# Side-chain swaps in a nanobody designed against a TerB family protein

The target was a TerB family tellurite resistance protein from Aureibaculum.

Target sequence: MENKEPNWTKNELKIYILLLCANADSKIKKKELKLIKSSADPTTFKPIYKEFKNDDEDTRFDKIEYVIGKHEYTHEELNDLKRDVFKIFNSDDKFVTNERYLEKVLDNILY

Starting nanobody, numbered sequentially along the chain: QVQLQESGGGLVQPGGSLRLSCAASGTDFSIEVMGWYRQAPGKERELVASIYVGGNTSYAESVEGRFTISRDNVKNTLYLQMNSLKPEDTAMYYCRDFITSSWGQGTQVTVSS

The two are predicted to dock like this:
């Protein structure tokens, strides 16, 4: 059932990455969901969130790595994506307490 | 490209204070999300404090209440005010621009009893 090679647009990939960041402490809060929804098409959000909930962590990183390699990003596009990631990490003191997870996302996925 | 240069480290007695500076230069956009890391010999680098462009700050538990991160947008300089220093704070301190993934060269802080 799982497809580890999804055909996501850049926006769908963004939604999935932001969900990954919001779930860093295994709990996504309503405030974080509102932030993600405000930066995404609502009709796109629901299927991606459902897929995210059904995936384990290794699958999530594998899917992101696959899809990000299929797209061409400018430096500005990557920096904008990082800004959205930091909005999630800053929303509830997650930034410092999830340092290793943050570095995993920044250095291995978005670099 | 952003270039970062730390300064203000040194040797200080326990209970003392230091103020670290990180001067940002280059031709890039304004620096938006910044942090201070430290690394003691034989230990992993750890995030100590962060500041978001909107002014929100966050601190590691080990330094909360003693360290204060701040930013001067006119000078493009990041600061770390370190009070009530302990020997455990001895480390090389680095500033980082999280958006560009840039690191400074570091400044040594040594707290000796």
């Amino acid at each position: 059932m799982e497809n580890k090679e999804p055909n996501w647009t850049k926006n769908e990939l963004k939604i999935y990455i932001l969900l990954l960041c919001a779930n860093a402490d295994s709990k996504i809060k309503k405030k974080e969901l509102k932030l993600i929804k405000s930066s995404a098409d609502p009709t796109t959000f629901k299927p991606i969130y459902k897929e995210f909930k059904n995936d384990d962590e290794d699958t999530r990183f594998d899917k992101i790595e696959y899809v990000i390699g299929k797209h061409e990003y400018t430096h500005e596009e990557l920096n904008d994506l990082k800004r959205d990631v930091f909005k999630i990490f800053n929303s509830d003191d997650k930034f410092v307490t999830n340092e290793r997870y943050l570095e995993k996302v920044l250095d291995n996925i978005l670099y | 490209q952003v270039q970062l240069q730390e300064s203000g480290g040194g040797l200080v007695q326990p209970g003392g204070s230091l103020r670290l500076s990180c001067a940002a230069s280059g031709t890039d956009f304004s620096i938006e999300v910044m942090g201070w890391y430290r690394q003691a010999p034989g230990k992993e680098r750890e995030l100590v404090a962060s500041i978001y462009v909107g002014g929100n700050t966050s601190y590691a538990e080990s330094v909360e209440g003693r360290f204060t991160i701040s930013r001067d947008n006119v000078k493009n300089t990041l600061y770390l005010q370190m009070n009530s220093l302990k020997p455990e704070d001895t480390a090389m301190y680095y500033c980082r621009d999280f958006i560009t993934s840039s690191w400074g060269q570091g400044t040594q802080v040594t707290v000796s009893s």

All structures and outcomes described here were computed, and none was measured experimentally.

## F98I

The nanobody's Phe98, in CDR3, lay against the target's Phe86 and Phe95. Swapping it for isoleucine was predicted to impair binding, and the starting design remained the running best. The mutant could not be placed reliably on the target, so any explanation is tentative, but a side chain branching next to the backbone may have fitted poorly.

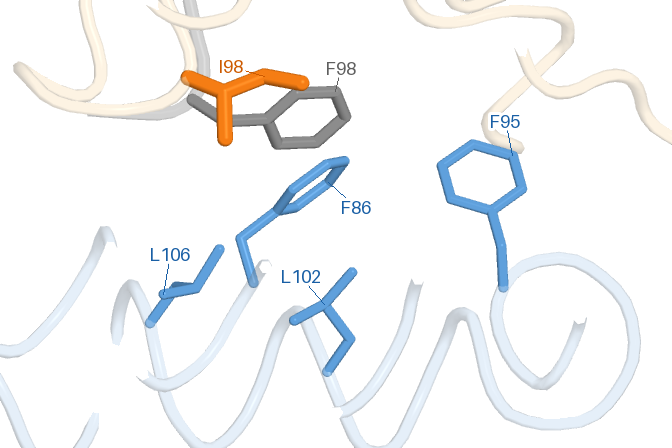
F98I (old side chain gray, new orange) with the target's Phe86, Phe95, Leu102 and Leu106 (blue). Here and below, any dashes link polar atoms that lie close in one sampled model; the description keeps to bonds found in a majority of the models.

## S58G+F98L

Here Phe98 became leucine, while Ser58 in CDR2, which grazed the target's Val96, became glycine. The pair was computed to be favorable and became the running best. Leu98 kept both phenylalanine contacts, and Gly58 still brushed Val96. Leucine branches farther out than isoleucine and may have fitted more easily, although this mutant could not separate the two swaps.

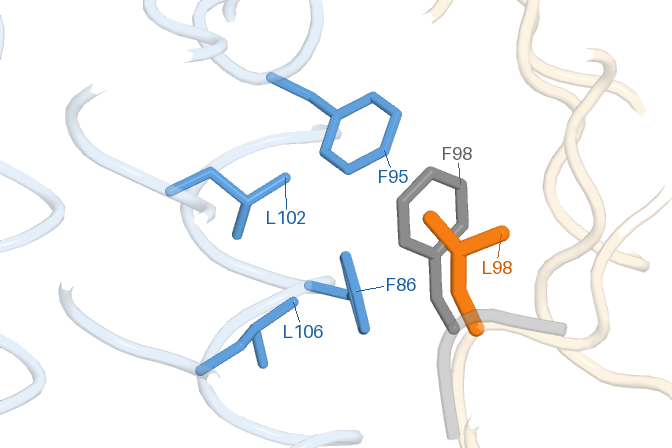
F98L with target residues Phe86, Phe95, Leu102 and Leu106.

## R96K

In the running best, Arg96 of CDR3 had no stable partner on the target. With lysine there, predicted affinity was essentially unchanged, and the swap was not kept. Lys96 formed a salt bridge with the target's Asp107, which apparently added little.

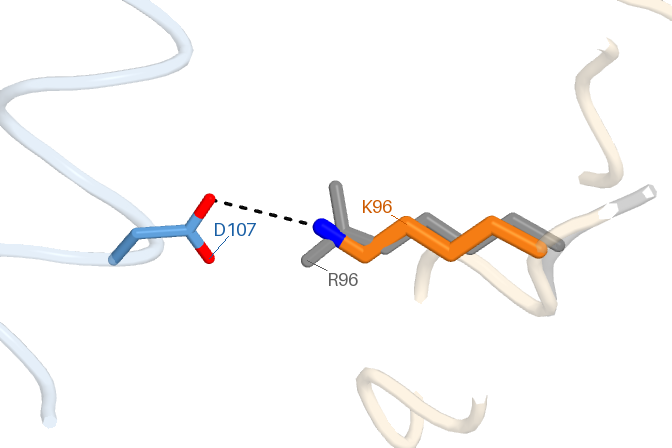
R96K with the target's Asp107.

## I99W

Ile99 in CDR3 rested on the target's Asn79, Lys82, Arg83 and Phe86, with a backbone hydrogen bond to Lys82. The tryptophan mutant was a poorer predicted binder and was dropped. Trp99 kept those contacts, and its neighbors gained others with the target's Glu103 and Tyr111, but the nanobody's Ser101 lost its hydrogen bond to Lys82. The bulky ring may have nudged the loop out of position.

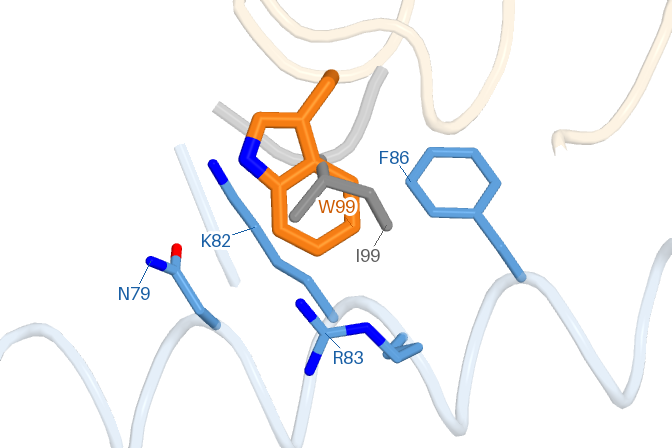
I99W with target residues Asn79, Lys82, Arg83 and Phe86.

## I31L+R96K

Neither Ile31 in CDR1 nor Arg96 touched the target consistently. Replacing them with leucine and lysine was predicted to diminish binding, so neither swap was retained. Leu31 only skimmed the target's Arg83, Lys96 found no steady partner, and the nanobody's Glu32 stopped packing against Arg83. Since R96K alone had been neutral, I31L was the likelier cause.

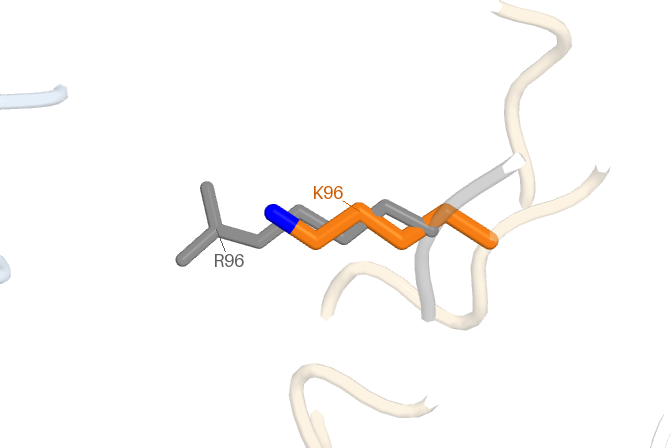
R96K, with no target residue near enough to be drawn.

## Y52L

Tyr52 in CDR2 leaned on the target's Phe86 and Asn90. With leucine in its place, predicted affinity rose, giving a new running best. Leu52 contacted Phe86 and Phe95, suggesting that a compact hydrophobic group suited this aromatic patch. Elsewhere, the nanobody's Tyr37 gained a hydrogen bond to the target's Glu99, and its Asn56 gained one to the Asn90 backbone, although its Glu32 lost contact with the target's Arg83.

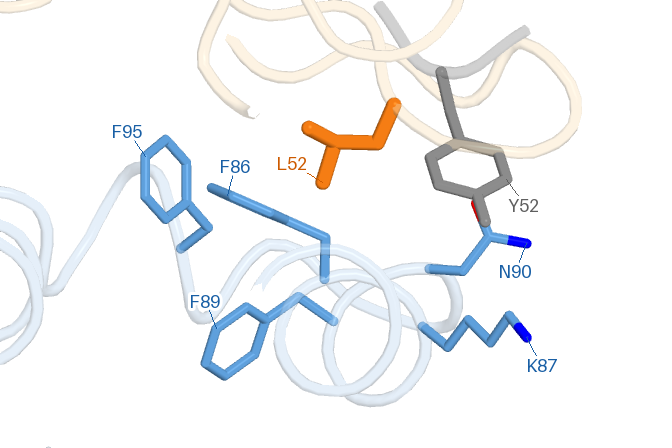
Y52L with target residues Phe86, Lys87, Phe89, Asn90 and Phe95.

## V53G+G58S

Val53 in CDR2, which had no lasting target contact, became glycine, and Gly58, at the edge of the target's Val96, reverted to serine. Predicted affinity fell sharply, and the mutant was discarded. Ser58 only grazed the target's Asp93, Phe95 and Val96, while Leu52 slipped from Phe86 toward Asn90 and Asn56 lost its hydrogen bond. Either swap could have altered the shape of CDR2.

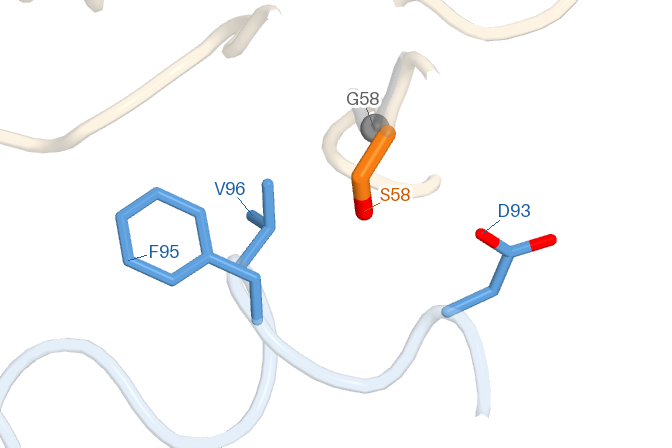
G58S with target residues Asp93, Phe95 and Val96.

## L52K+Y59D

Two CDR2 residues were given charges: Leu52, on the target's Phe86 and Phe95, and Tyr59, marginally touching its Val96. The combination was computed to be strongly unfavorable and was abandoned. Lys52 contacted Phe89 instead, and the nanobody's Tyr37 and Leu47 lost the target's Glu99 and Val96, respectively. A charge probably suited the aromatic patch badly, though Asp59 may have contributed.

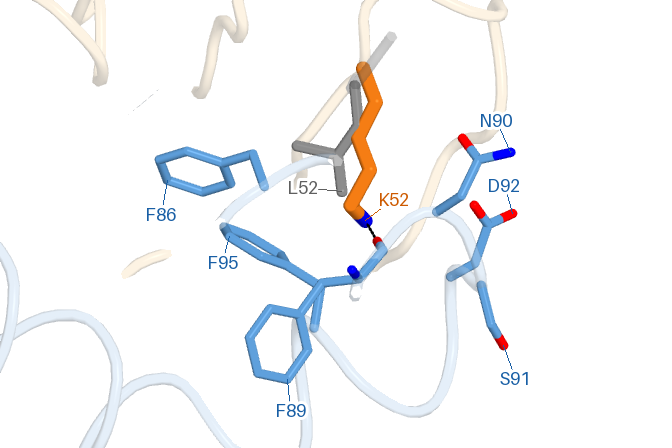
L52K with target residues Phe86, Phe89, Asn90, Ser91, Asp92 and Phe95.

## V53A

Val53, still without a steady target contact, was shortened to alanine. This was predicted to impair binding and was not kept. Ala53 had no steady partner either. CDR1 gained bonds to the target's Arg83, but the nanobody's Asn56 came away from the target's Asn90, so valine may have helped indirectly by supporting CDR2.

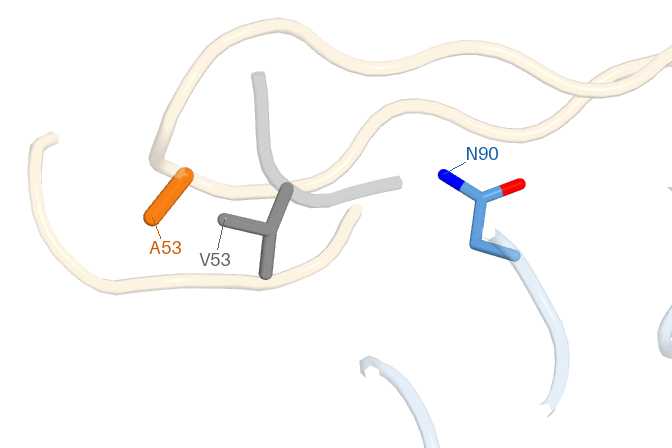
V53A with the target's Asn90.

## L52N

Leu52, packed against the target's Phe86 and Phe95, was swapped for asparagine, which is similar in size but polar. The mutant was a far poorer predicted binder, and leucine stayed. The nanobody shifted on the target, with Asn52 touching Asn90 instead of the phenylalanines, and framework packing on the target's Val96 and Glu99 was lost. The position apparently needed hydrophobicity as well as a suitable size.

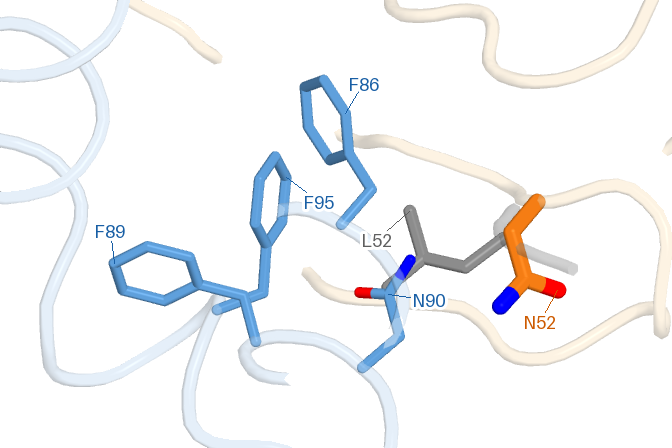
L52N with target residues Phe86, Phe89, Asn90 and Phe95.

## S101Y

Ser101 in CDR3 hydrogen-bonded to the target's Lys82. A tyrosine there was computed to be unfavorable and was rejected. Tyr101 packed against the target's Leu106, Asp107 and Tyr111 and hydrogen-bonded to the first two, but the Lys82 bond disappeared, as did the packing of the nanobody's Tyr37 on the target's Glu99. The new contacts seemingly did not make up for those lost.

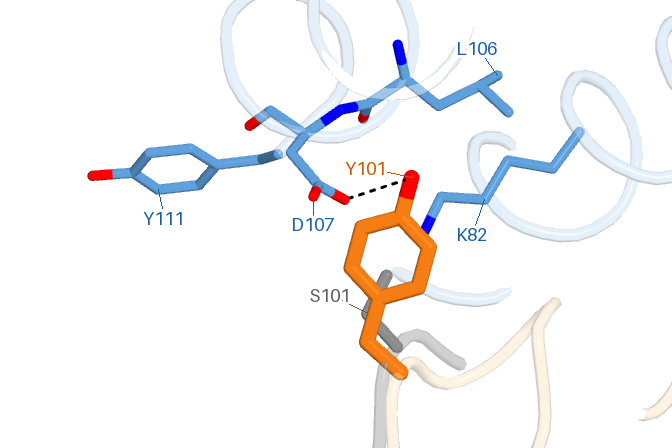
S101Y with target residues Lys82, Leu106, Asp107 and Tyr111.

## R96K+T100E

Arg96, by now forming salt bridges with the target's Glu103 and Asp107, became lysine. Thr100 in CDR3, lightly touching the target's Asn79 and Lys82, became glutamate. Together the swaps were predicted to boost binding, and both entered the running best. Lys96 kept the Asp107 bridge, while Glu100 hydrogen-bonded to the target's His75 and Asn79. Given the earlier neutrality of R96K, glutamate's longer reach was the more plausible source of the gain, although T100E was never tried alone.

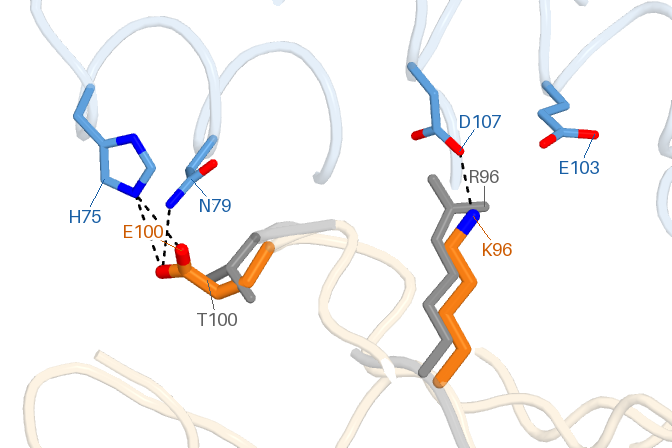
R96K and T100E with target residues His75, Asn79, Glu103 and Asp107.

## F29S

Phe29 in CDR1 made no regular contact with the target. Its replacement by serine was predicted to improve binding and was carried forward. Ser29 also lacked a steady partner, though the nanobody's Leu52 gained a contact with the target's Phe89. The effect was presumably indirect, and the contacts did not reveal its cause.

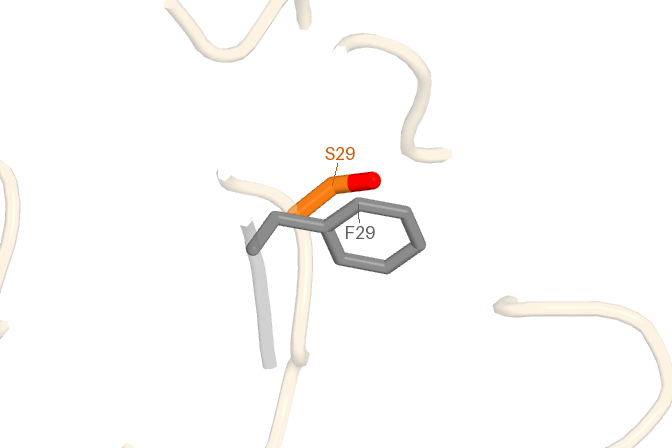
F29S, with no target residue within drawing range.

## L52F+G54D

Leu52, now against the target's Phe86, Phe89 and Phe95, became phenylalanine, and Gly54 in CDR2, grazing its Asn90, became aspartate. Predicted affinity fell, leaving the running best unchanged. Phe52 traded Phe89 for Asn90, to which Asp54 hydrogen-bonded, but CDR3 lost polar contacts with the target's Lys82 and Asp107. Added bulk at either position may have tilted the nanobody.

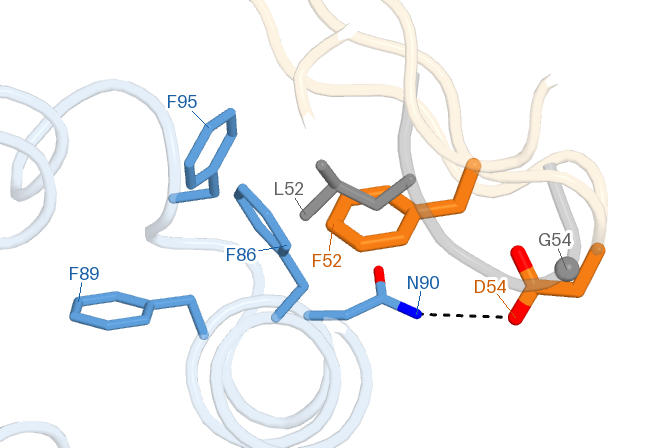
L52F and G54D with target residues Phe86, Phe89, Asn90 and Phe95.

## L52W+K96Q

Tryptophan replaced Leu52 on the target's three phenylalanines, and glutamine replaced Lys96, the salt-bridge partner of the target's Asp107. This mutant was a much poorer predicted binder and was set aside. No trustworthy binding geometry emerged, so crowding at position 52 and loss of charge at 96 both remained possible causes.

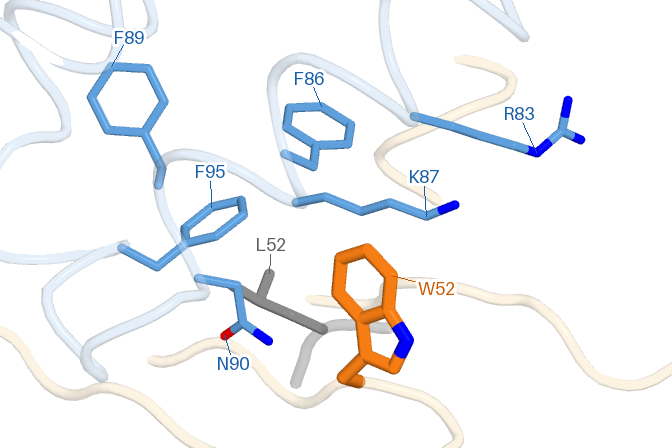
L52W with target residues Arg83, Phe86, Lys87, Phe89, Asn90 and Phe95.

## V33A+V53I

Val33 in CDR1, which touched the target's Phe86, became alanine, while Val53, now resting on its Lys87, became isoleucine. The swaps were predicted to diminish binding, and both valines stayed. Ala33 still reached Phe86, but Ile53 contacted the target's Arg83 instead of Lys87, and the nanobody's Leu52 lost Phe89. Either size change might have loosened the fit around the aromatic patch.

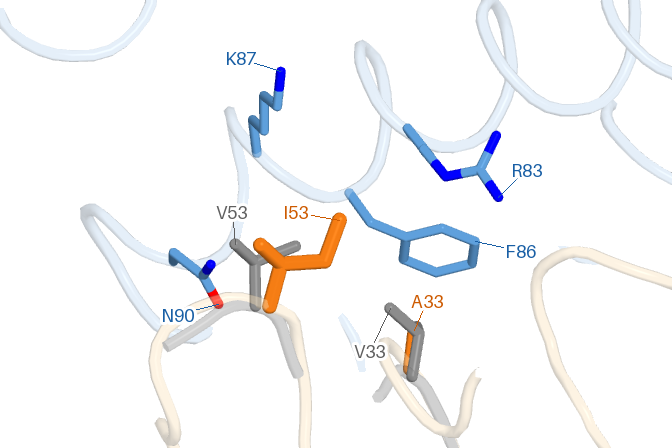
V33A and V53I with target residues Arg83, Phe86, Lys87 and Asn90.

## G54T+K96D

Gly54, just reaching the target's Asn90, became threonine, and Lys96, paired with its Asp107, became aspartate. Predicted affinity fell steeply, and neither swap was kept. The nanobody moved, and neither new residue held a contact. Its Tyr37 and Glu44 also lost the target's Glu99 and Arg100, respectively. Repulsion of Asp96 by the target's Glu103 and Asp107 was a plausible cause, though Thr54 could have shared responsibility.

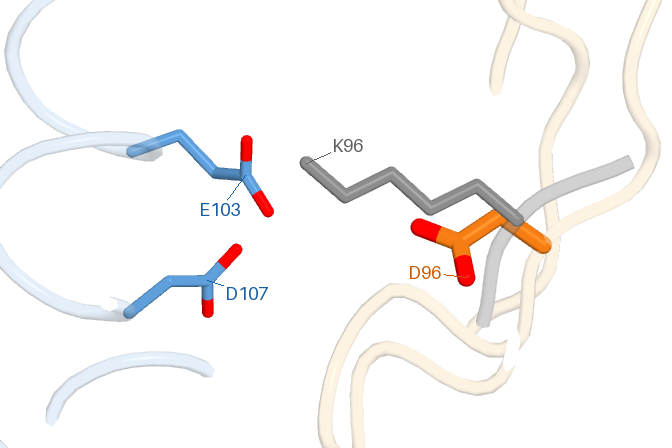
K96D with target residues Glu103 and Asp107.

## L98F

Leu98, lying against the target's Phe86 and Phe95, was returned to phenylalanine. The reversion was computed to be unfavorable, so leucine remained. Phe98 touched the same two residues, which left the difference unexplained by contacts, but this single swap suggested that leucine had contributed to the earlier gain from S58G+F98L.

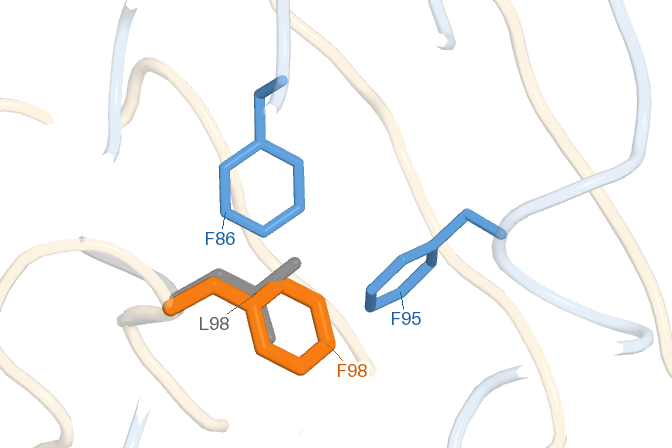
L98F with target residues Phe86 and Phe95.

## The resulting design

The best design overall carried F29S+Y52L+S58G+R96K+F98L+T100E. It was a far better predicted binder than the starting nanobody, and its interface was modelled with confidence.

Final sequence: QVQLQESGGGLVQPGGSLRLSCAASGTDSSIEVMGWYRQAPGKERELVASILVGGNTGYAESVEGRFTISRDNVKNTLYLQMNSLKPEDTAMYYCKDLIESSWGQGTQVTVSS

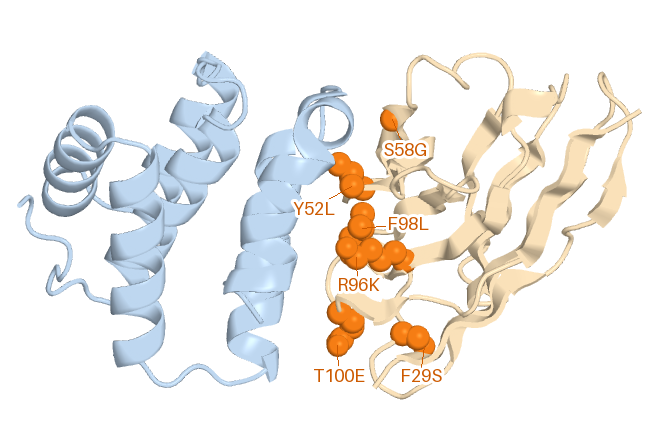
The whole final complex, with the target pale blue, the nanobody pale orange and the side chains that differ from the start as orange spheres.

## What the predictions favored on this target

The interface centered on the target's Phe86, Phe89 and Phe95. Against this patch, the predictions favored leucine at nanobody positions 52 and 98, supported by Val33, Leu47, Ser50 and Ile99. Aromatic residues did less well at both leucine positions, as did asparagine at 52, isoleucine at 98 and tryptophan at 99.

Around that core, the favored design made polar contacts. Its Glu100 met the target's His75 and Asn79, its small Ser101 met Lys82 and Asp107, and its Asn56 met Asn90. In the framework, Tyr37 and Glu44 engaged the target's Glu99 and Arg100. Lysine or arginine served at nanobody position 96, facing the target's Asp107, whereas both double mutants lacking that positive charge fared far worse.

The predictions also favored valine at nanobody position 53 and serine over phenylalanine at 29, and, on evidence from paired swaps only, glycine at 54 and 58. They argued against adding bulk merely to gain contacts, since larger side chains often made new ones at the expense of established ones.